Client: My target is GspK, a general secretion pathway protein from Ramlibacter, possibly just one domain of it.

Target: MKIEVIGHVQNSSIPAGFPVCTELTPSNVGNMSARILAVMSATPQASSSDIRSLIAARFEKRYENLEDFAGKLQFLVGTGHLQEEEGMFAVTEKGASLVTWINSARPQMLERSTSANAGDVPH

Starting antibody Fv: VH: EVQLEESGGGLVTPGGSLRLSCAASGYTSSSPAMSWVRQTPEKRLEWVAFILRGSRLQSYPDTVKGRFTISRDDAKNTLYLQMSSLQSEDTAMYYCTRELSLNKIYWGRGTTLTVSS VL: QAVVTQESALTTSPGETVTLTCRSSTGVPLWWTAANWVQEKPDHLFTGLIGAIDTRYAGVPVRFSGSLIGGKAALTITGAQTEDEAIYFCALFHNFKWVFGGGTKLTVL

In silico complex, binder last:
Amino acid sequence: MKIEVIGHVQNSSIPAGFPVCTELTPSNVGNMSARILAVMSATPQASSSDIRSLIAARFEKRYENLEDFAGKLQFLVGTGHLQEEEGMFAVTEKGASLVTWINSARPQMLERSTSANAGDVPH
Amino acid sequence: EVQLEESGGGLVTPGGSLRLSCAASGYTSSSPAMSWVRQTPEKRLEWVAFILRGSRLQSYPDTVKGRFTISRDDAKNTLYLQMSSLQSEDTAMYYCTRELSLNKIYWGRGTTLTVSS
Amino acid sequence: QAVVTQESALTTSPGETVTLTCRSSTGVPLWWTAANWVQEKPDHLFTGLIGAIDTRYAGVPVRFSGSLIGGKAALTITGAQTEDEAIYFCALFHNFKWVFGGGTKLTVL
Repeated sequence: MKIEVIGHVQNSSIPAGFPVCTELTPSNVGNMSARILAVMSATPQASSSDIRSLIAARFEKRYENLEDFAGKLQFLVGTGHLQEEEGMFAVTEKGASLVTWINSARPQMLERSTSANAGDVPH
Repeated sequence: EVQLEESGGGLVTPGGSLRLSCAASGYTSSSPAMSWVRQTPEKRLEWVAFILRGSRLQSYPDTVKGRFTISRDDAKNTLYLQMSSLQSEDTAMYYCTRELSLNKIYWGRGTTLTVSS
Repeated sequence: QAVVTQESALTTSPGETVTLTCRSSTGVPLWWTAANWVQEKPDHLFTGLIGAIDTRYAGVPVRFSGSLIGGKAALTITGAQTEDEAIYFCALFHNFKWVFGGGTKLTVL
């Protein structure tokens, strides 16, 4: 994986020098991104609110900060793991492949969990 | 309410070609994903093609890949299935489907394809 | 690839509760997929019942409900009626592919 350090990704508030991974892997993907891609690999398309509902049903996790959630969706569009048209999202082949890879390398990341100790990585 | 009406089915000899059409009536502010699904004489349902809005992504099972092409004309609200190199096992009732948020699928009434010598 | 398995046939009586199940041969993809339930009635009439696991389509009677039970998708009919006699298919979407089960013929006597 190639890592580039730039000052900003999807949000001008990201500190300078923060790593921005141009390729997501099971070792660097955050829980929110993984859960989004997991539900989207099983859904032809969905709105942002539907994606949150699917995650709540599948993972028992509620993402209530709507700005953070919207930012993550745009991040995944920017990295090529999601595609978006008129507020409707679908997974790309790249996104679906990453889900398969996560399931093989870190399947516990995709298990149902209500634990507060499940940490998100920056991606 | 969106209605789906398939047409273009008929009798074809093995090796032949045929194009199915599916007219959608009604209005939606965003075009959904669409598919072709067939029901064989043995009553099995088999998916045969999937297309996202704007023809951005298509997929096919291995059984039809290279022989079938799904396409859509959003200006006419019409879905197509171009079939070539038809074989007897392609004999089925063909349905178009419209797929909405939360995996809701709406079905047409179907059109019959018979491949027979 | 994935094989989706359903009971081939079930029999119930009016007023009874019956549950149909649907599982994938590759277990793990199933909990990511939203199982769809579709009813087929005579003359090739296909009607969607349940979307993403438990999402009922508009106009579908409340006696139809969807759930996940023991790693299987389930369709429950609470208080079956004679018009519920039909073939019920489950469908899973995964990685741009739909996979259908073999269908369960429900008889209501």

What is the site like?

Consultant: It spans helices, strands and loops, including Ser41 to Gln45, Val91 to Ala96, and an acidic pair, Glu85 and Glu86. Structures and outcomes here are all predictions, with no binding measurements behind them. Numbering is sequential along each chain. Binder residues carry VH or VL; the rest are the target's.

Client: What about VH Leu52 to Thr with VH Asn103 to Trp?

Consultant: Predicted affinity decreases sharply. Originally, VH Leu52 contacts Ala90, and VH Asn103 hydrogen-bonds to the Ala42 backbone and touches Thr43. The variant cannot be placed reliably, so crowding by the tryptophan is only a guess.

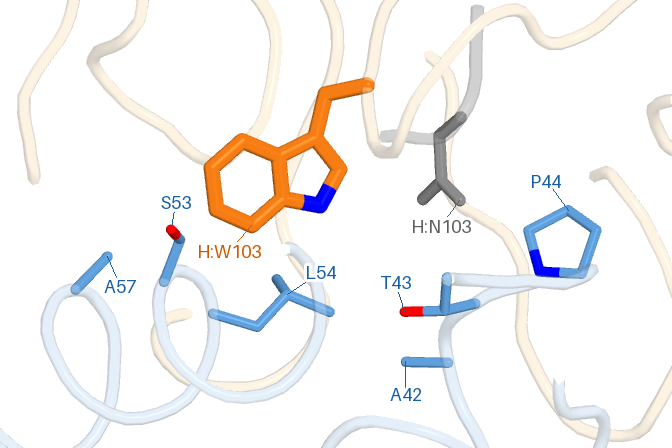
VH Asn103 to Trp near Ala42 and Thr43, with the old side chain gray, the new one orange and target residues blue. These views use one predicted model apiece and draw its polar contacts as dashes; the text goes by what most predictions agree on, which may be fewer bonds.

Client: And VL Ala52 to Ile with VL Phe96 to Met?

Consultant: The pair is computed to be unfavorable. The isoleucine reaches Thr43, but methionine keeps only Val91 from the ring's contacts with Val91, Thr92, Glu93 and Ala96. The binder also shifts, and VH Arg53 loses its salt bridge to Glu85.

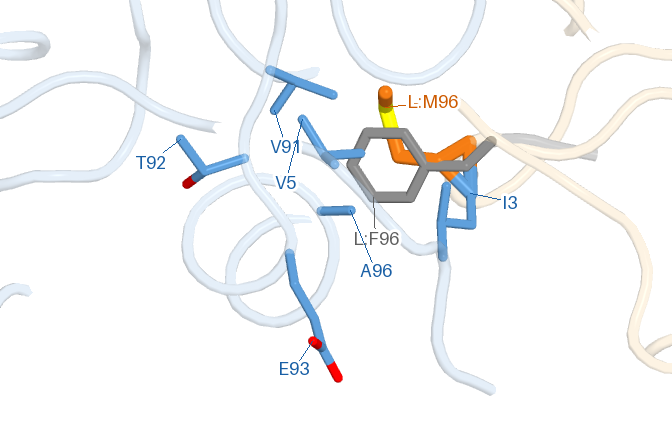
VL Phe96 to Met, with Val91, Thr92, Glu93 and Ala96.

Client: VH Gly54 to Arg with VL Phe93 to Tyr?

Consultant: The modelled interface improves, making this the running best. Arginine meets Glu85 where glycine had no stable contact, and its positive charge plausibly suits that acidic patch. Tyrosine lies against Ala42, Thr43 and Pro44, just as phenylalanine did.

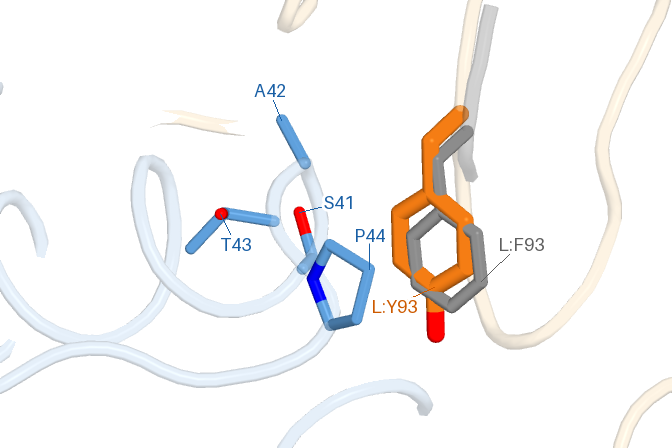
VL Phe93 to Tyr beside Ala42, Thr43 and Pro44.

Client: Suppose we add VH Leu100 to Tyr and VL Ala34 to Ser.

Consultant: That is expected to enhance affinity, and both are kept. The serine's hydroxyl allows a hydrogen bond to the Ala42 backbone, which alanine only grazed. The tyrosine brushes Met88 as well as Gln45. Either substitution could be responsible.

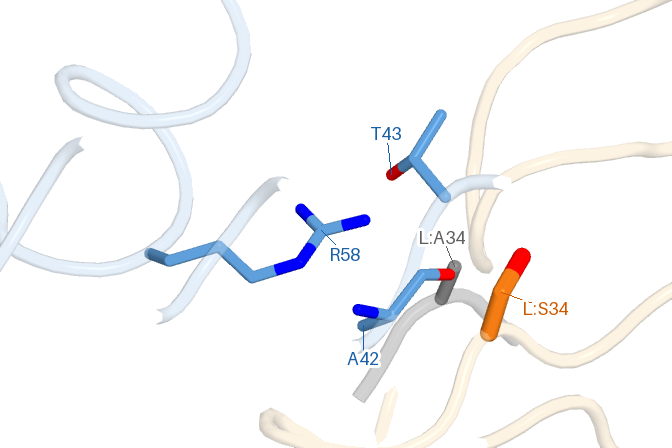
VL Ala34 to Ser, with Ala42, Thr43 and Arg58.

Client: What of VL Thr33 to Ile with VL Tyr93 back to Phe?

Consultant: This variant is less likely to bind, by the model. Isoleucine adds contacts with Val39 and Arg58, and phenylalanine keeps the tyrosine's partners. However, VL Trp31 and VL Trp32 both leave Leu110, so the loop may be trading away more useful packing.

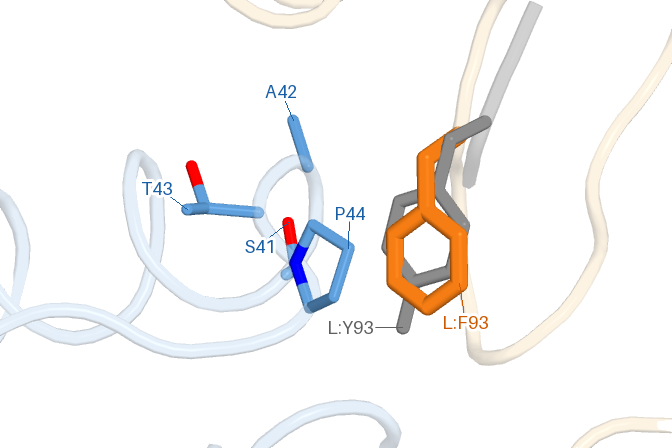
VL Tyr93 to Phe alongside Ser41 through Pro44.

Client: VH Glu99 to Gln with VH Leu102 to Ile?

Consultant: Predicted affinity increases, giving a new running best. Glutamine sits loosely by Pro44 and Gln45, without the glutamate's backbone hydrogen bond to Gln45. Isoleucine contacts Asp50 and Leu54, as leucine did. These contacts don't explain the gain.

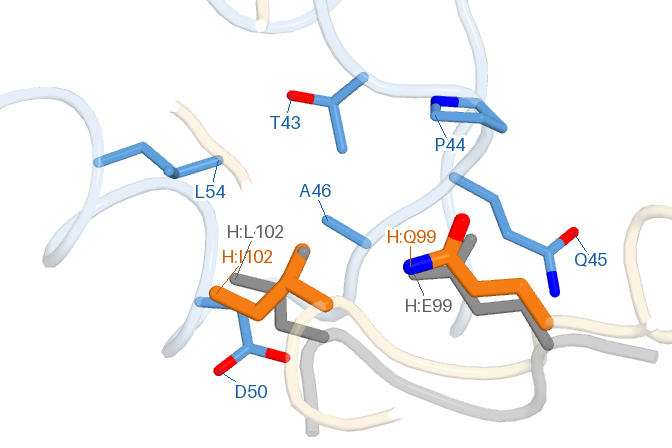
VH Leu102 to Ile and VH Glu99 to Gln, with Pro44, Gln45, Asp50 and Leu54.

Client: How about VL Trp31 to Arg with VL Phe96 to Tyr?

Consultant: Together they are expected to reduce affinity. Arginine retains the backbone hydrogen bond to Arg58 but loses the tryptophan's packing against Arg58, Phe59, Leu110 and Glu111. Tyrosine hydrogen-bonds to the backbone of Val91, Thr92 and Glu93, yet its packing shrinks to Val91. The new bonds apparently cannot compensate.

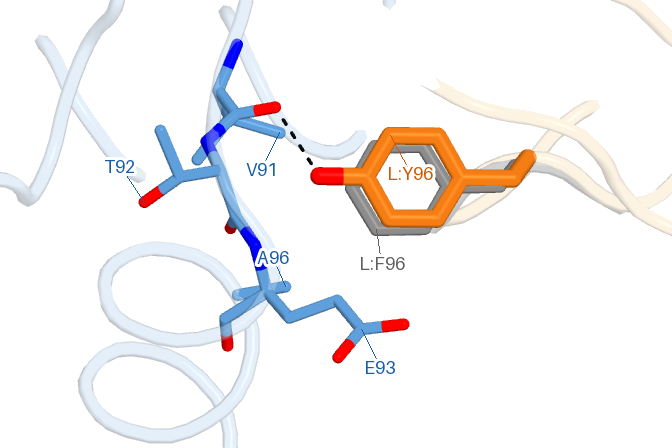
VL Phe96 to Tyr, with Val91, Thr92, Glu93 and Ala96.

Client: VH Tyr100 to Trp with VL Thr33 to Met?

Consultant: Predicted affinity is essentially unchanged, so neither is kept. Tryptophan preserves the tyrosine's present backbone bond to Gln45 and contact with Met88, and adds Glu86. Methionine, like threonine, only skims Ala42. Elsewhere, VL Trp32 gains Ala38 while VL Trp31 loses packing against Arg58.

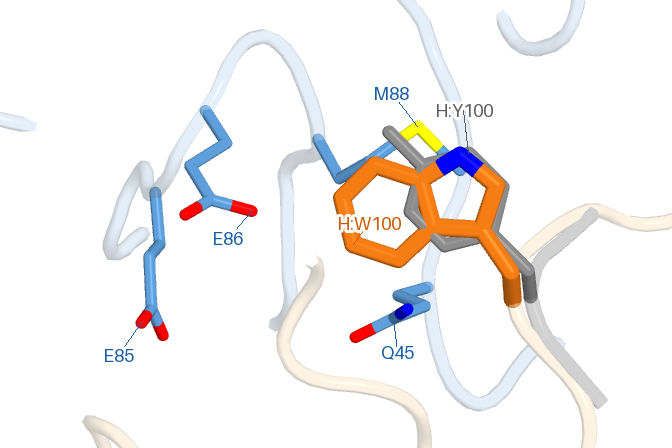
VH Tyr100 to Trp near Gln45, Glu86 and Met88.

Client: And VL Asn95 to His with VL Phe96 to Trp?

Consultant: The modelled interface deteriorates. Histidine keeps the asparagine's backbone bond to Ser41 and contact with Ala96. Tryptophan still covers Val91 to Glu93 but misses Ala96, suggesting the larger ring fits less well.

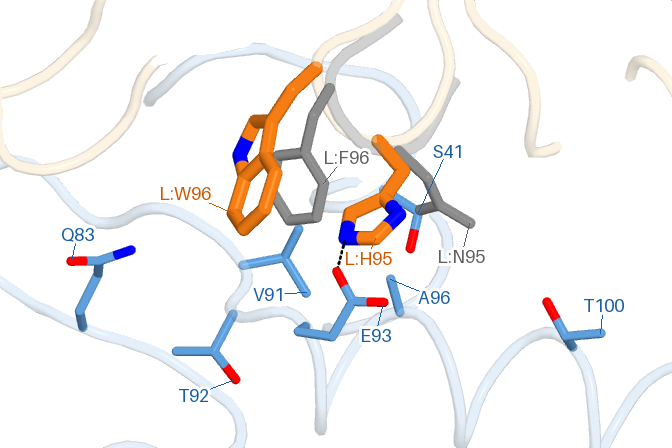
VL Phe96 to Trp and VL Asn95 to His, with Ser41, Val91, Glu93 and Ala96.

Client: What happens with VH Ile102 to Pro and VL Asn95 to Ser?

Consultant: They are computed to be unfavorable. Proline adds Thr43 and Ala46 to the isoleucine's partners, but may constrain the loop. Serine keeps the Ser41 backbone bond while losing Ala96, and VL Trp31 stops packing against Arg58.

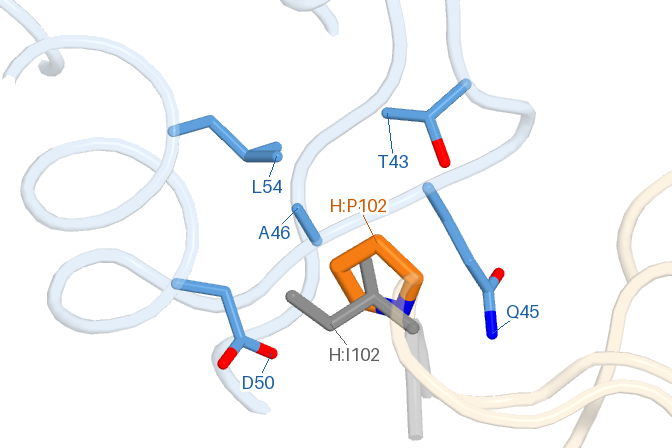
VH Ile102 to Pro, with Thr43, Ala46, Asp50 and Leu54.

Client: Take VH Ser55 to Gly, VH Ile102 to Val, VL Trp31 to Lys and VL Tyr93 to Trp together.

Consultant: That variant is far less likely to bind, by the model. Glycine gives up the serine's hydrogen bonds to Gln83 and Glu85, and the shorter valine loses Leu54. Lysine forms a salt bridge with Glu111 but sacrifices broad aromatic packing. VL Trp93 keeps the tyrosine's contacts. The losses probably add up.

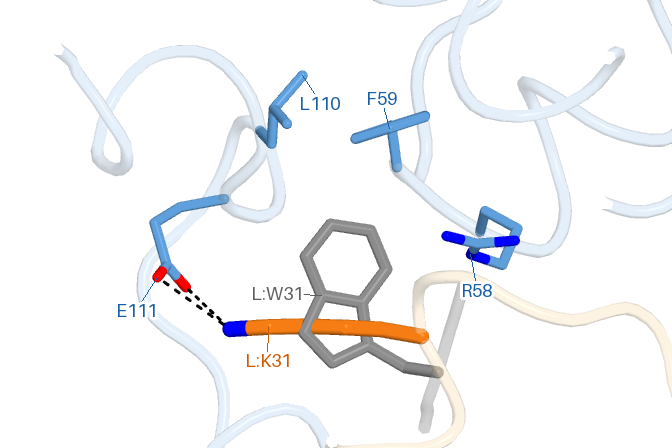
VL Trp31 to Lys, with Arg58, Phe59, Leu110 and Glu111.

Client: VL Trp31 to Tyr with VL Ser34 to Phe?

Consultant: The modelled interface holds about level, and the running best stands. Tyrosine keeps Arg58 but loses Phe59, Leu110 and Glu111. Phenylalanine exchanges the serine's hydrogen bond for packing against Val39, Ala42, Leu54 and Arg58. Gains and losses may cancel.

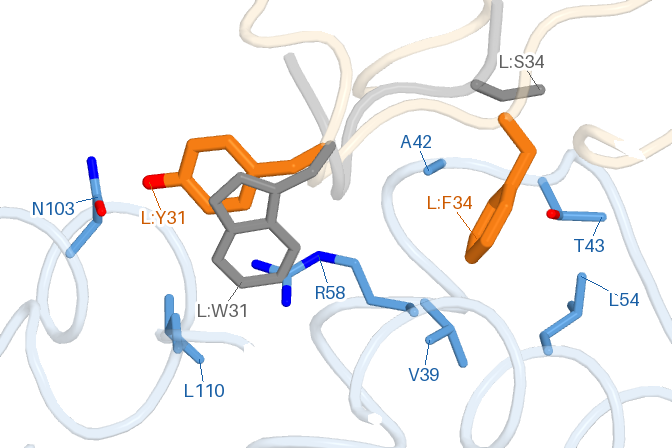
VL Ser34 to Phe and VL Trp31 to Tyr, with Val39, Ala42, Leu54, Arg58 and Leu110.

Client: VL Tyr93 to Phe with VL Phe96 to Pro?

Consultant: This is expected to reduce affinity greatly. VL Phe93 retains Ala42 through Pro44, but proline makes no lasting contact where the ring had covered Val91 to Glu93 and Ala96. Vacating that patch is the likelier cause, although neither substitution is tested alone.

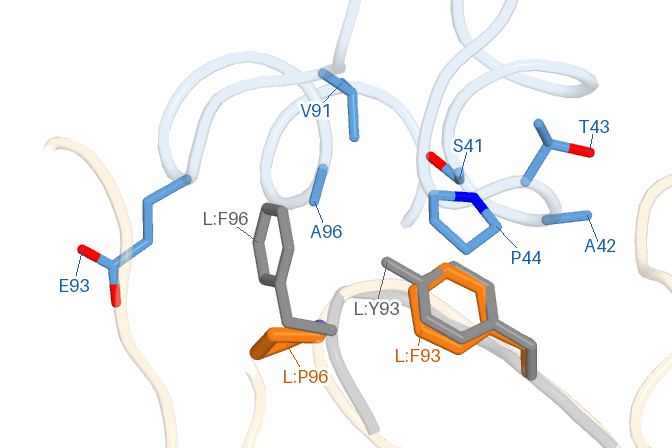
VL Tyr93 to Phe and VL Phe96 to Pro, with Ala42, Pro44, Val91 and Ala96.

Client: What about VH Pro32 to Ser, VH Leu57 to Ile, VL Trp32 to Leu and VL His94 to Tyr?

Consultant: The set is computed to be favorable and becomes the running best. VL Tyr94 keeps Ser41 and adds a hydrogen bond to Thr100, plausibly through its longer reach. VL Leu32 keeps Asn103 and exchanges Arg58 and Val99 for Leu110. VH Ser32 still only grazes Gln45, and VH Ile57 loses Glu93. VL Asn95 also gains a bond to the Ala96 backbone. No single substitution can take the credit.

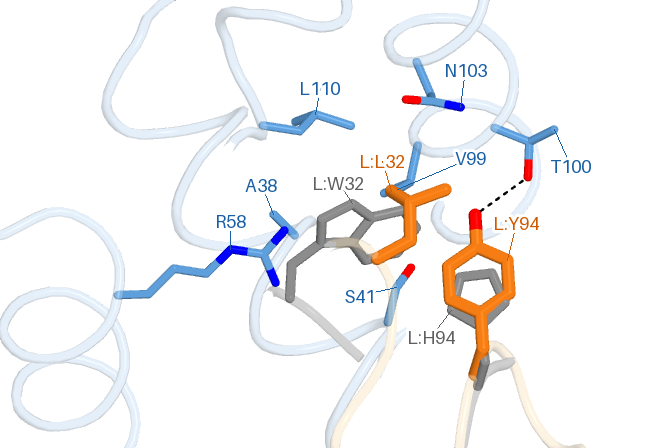
VL Trp32 to Leu and VL His94 to Tyr, with Ser41, Thr100, Asn103 and Leu110.

Client: And VH Arg53 to Gly with VL Leu32 to Ile?

Consultant: Predicted affinity decreases. Glycine removes the salt bridge to Glu85, while isoleucine, branching closer to the backbone, loses Asn103 and Leu110. VH Tyr100 also lets go of Gln45 and Met88.

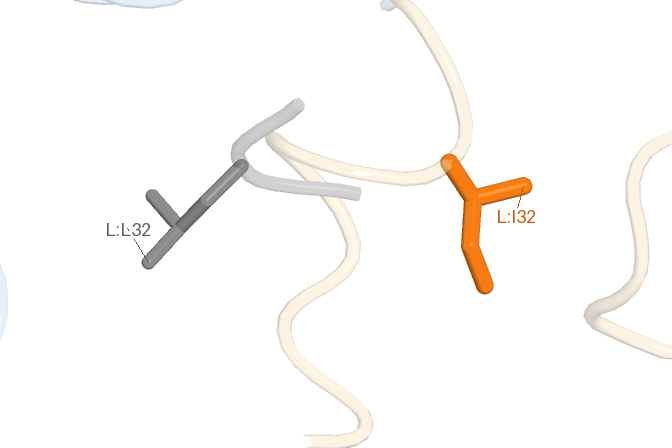
VL Leu32 to Ile, with the old binder overlaid on the new pose and no target residue close enough to draw.

Client: Which design is best overall?

Consultant: The variant that introduced VL Tyr94. It carries Ser32, Arg54, Ile57, Gln99, Tyr100 and Ile102 in VH, and Leu32, Ser34, Tyr93 and Tyr94 in VL. Its interface is confidently modelled, and it is much more likely to bind than the start, by the model.

Its sequence: VH: EVQLEESGGGLVTPGGSLRLSCAASGYTSSSSAMSWVRQTPEKRLEWVAFILRRSRIQSYPDTVKGRFTISRDDAKNTLYLQMSSLQSEDTAMYYCTRQYSINKIYWGRGTTLTVSS VL: QAVVTQESALTTSPGETVTLTCRSSTGVPLWLTSANWVQEKPDHLFTGLIGAIDTRYAGVPVRFSGSLIGGKAALTITGAQTEDEAIYFCALYYNFKWVFGGGTKLTVL

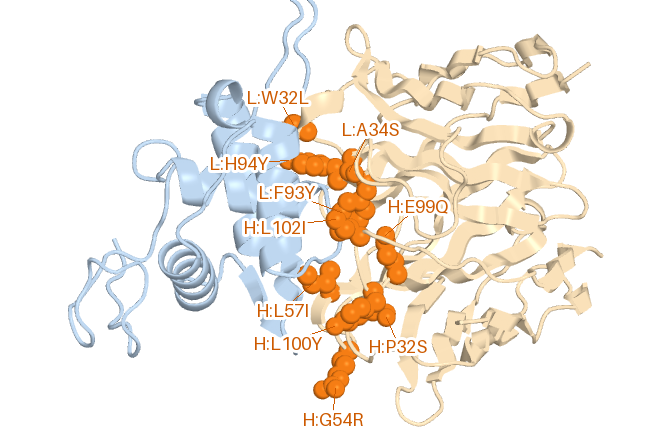
The final complex, with the target pale blue, the binder pale orange and side chains that differ from the start as orange spheres.

Client: So what does this target want?

Consultant: Since substitutions always came in groups, preferences at individual positions are inferences. The predictions favor aromatic rings at VL 93 and VH 50 against Pro44, and phenylalanine at VL 96 against Val91 to Glu93 and Ala96. They favor arginines at VH 53 and 54 facing Glu85, isoleucine at VH 102 by Leu54, and a large aromatic at VH 100 by Met88. Near Leu110, they favor tryptophan at VL 31 and leucine at VL 32. Hydrogen bonds from VL Ser34 to Ala42, VL Tyr94 to Thr100 and VL Asn95 to Ser41 complete the interface.

They argue against replacing VL Phe96, putting a positive charge at VL 31, or cutting VH Arg53 or VH Ser55 down to glycine. Extra contacts are no guarantee of a gain, especially when existing packing is given up.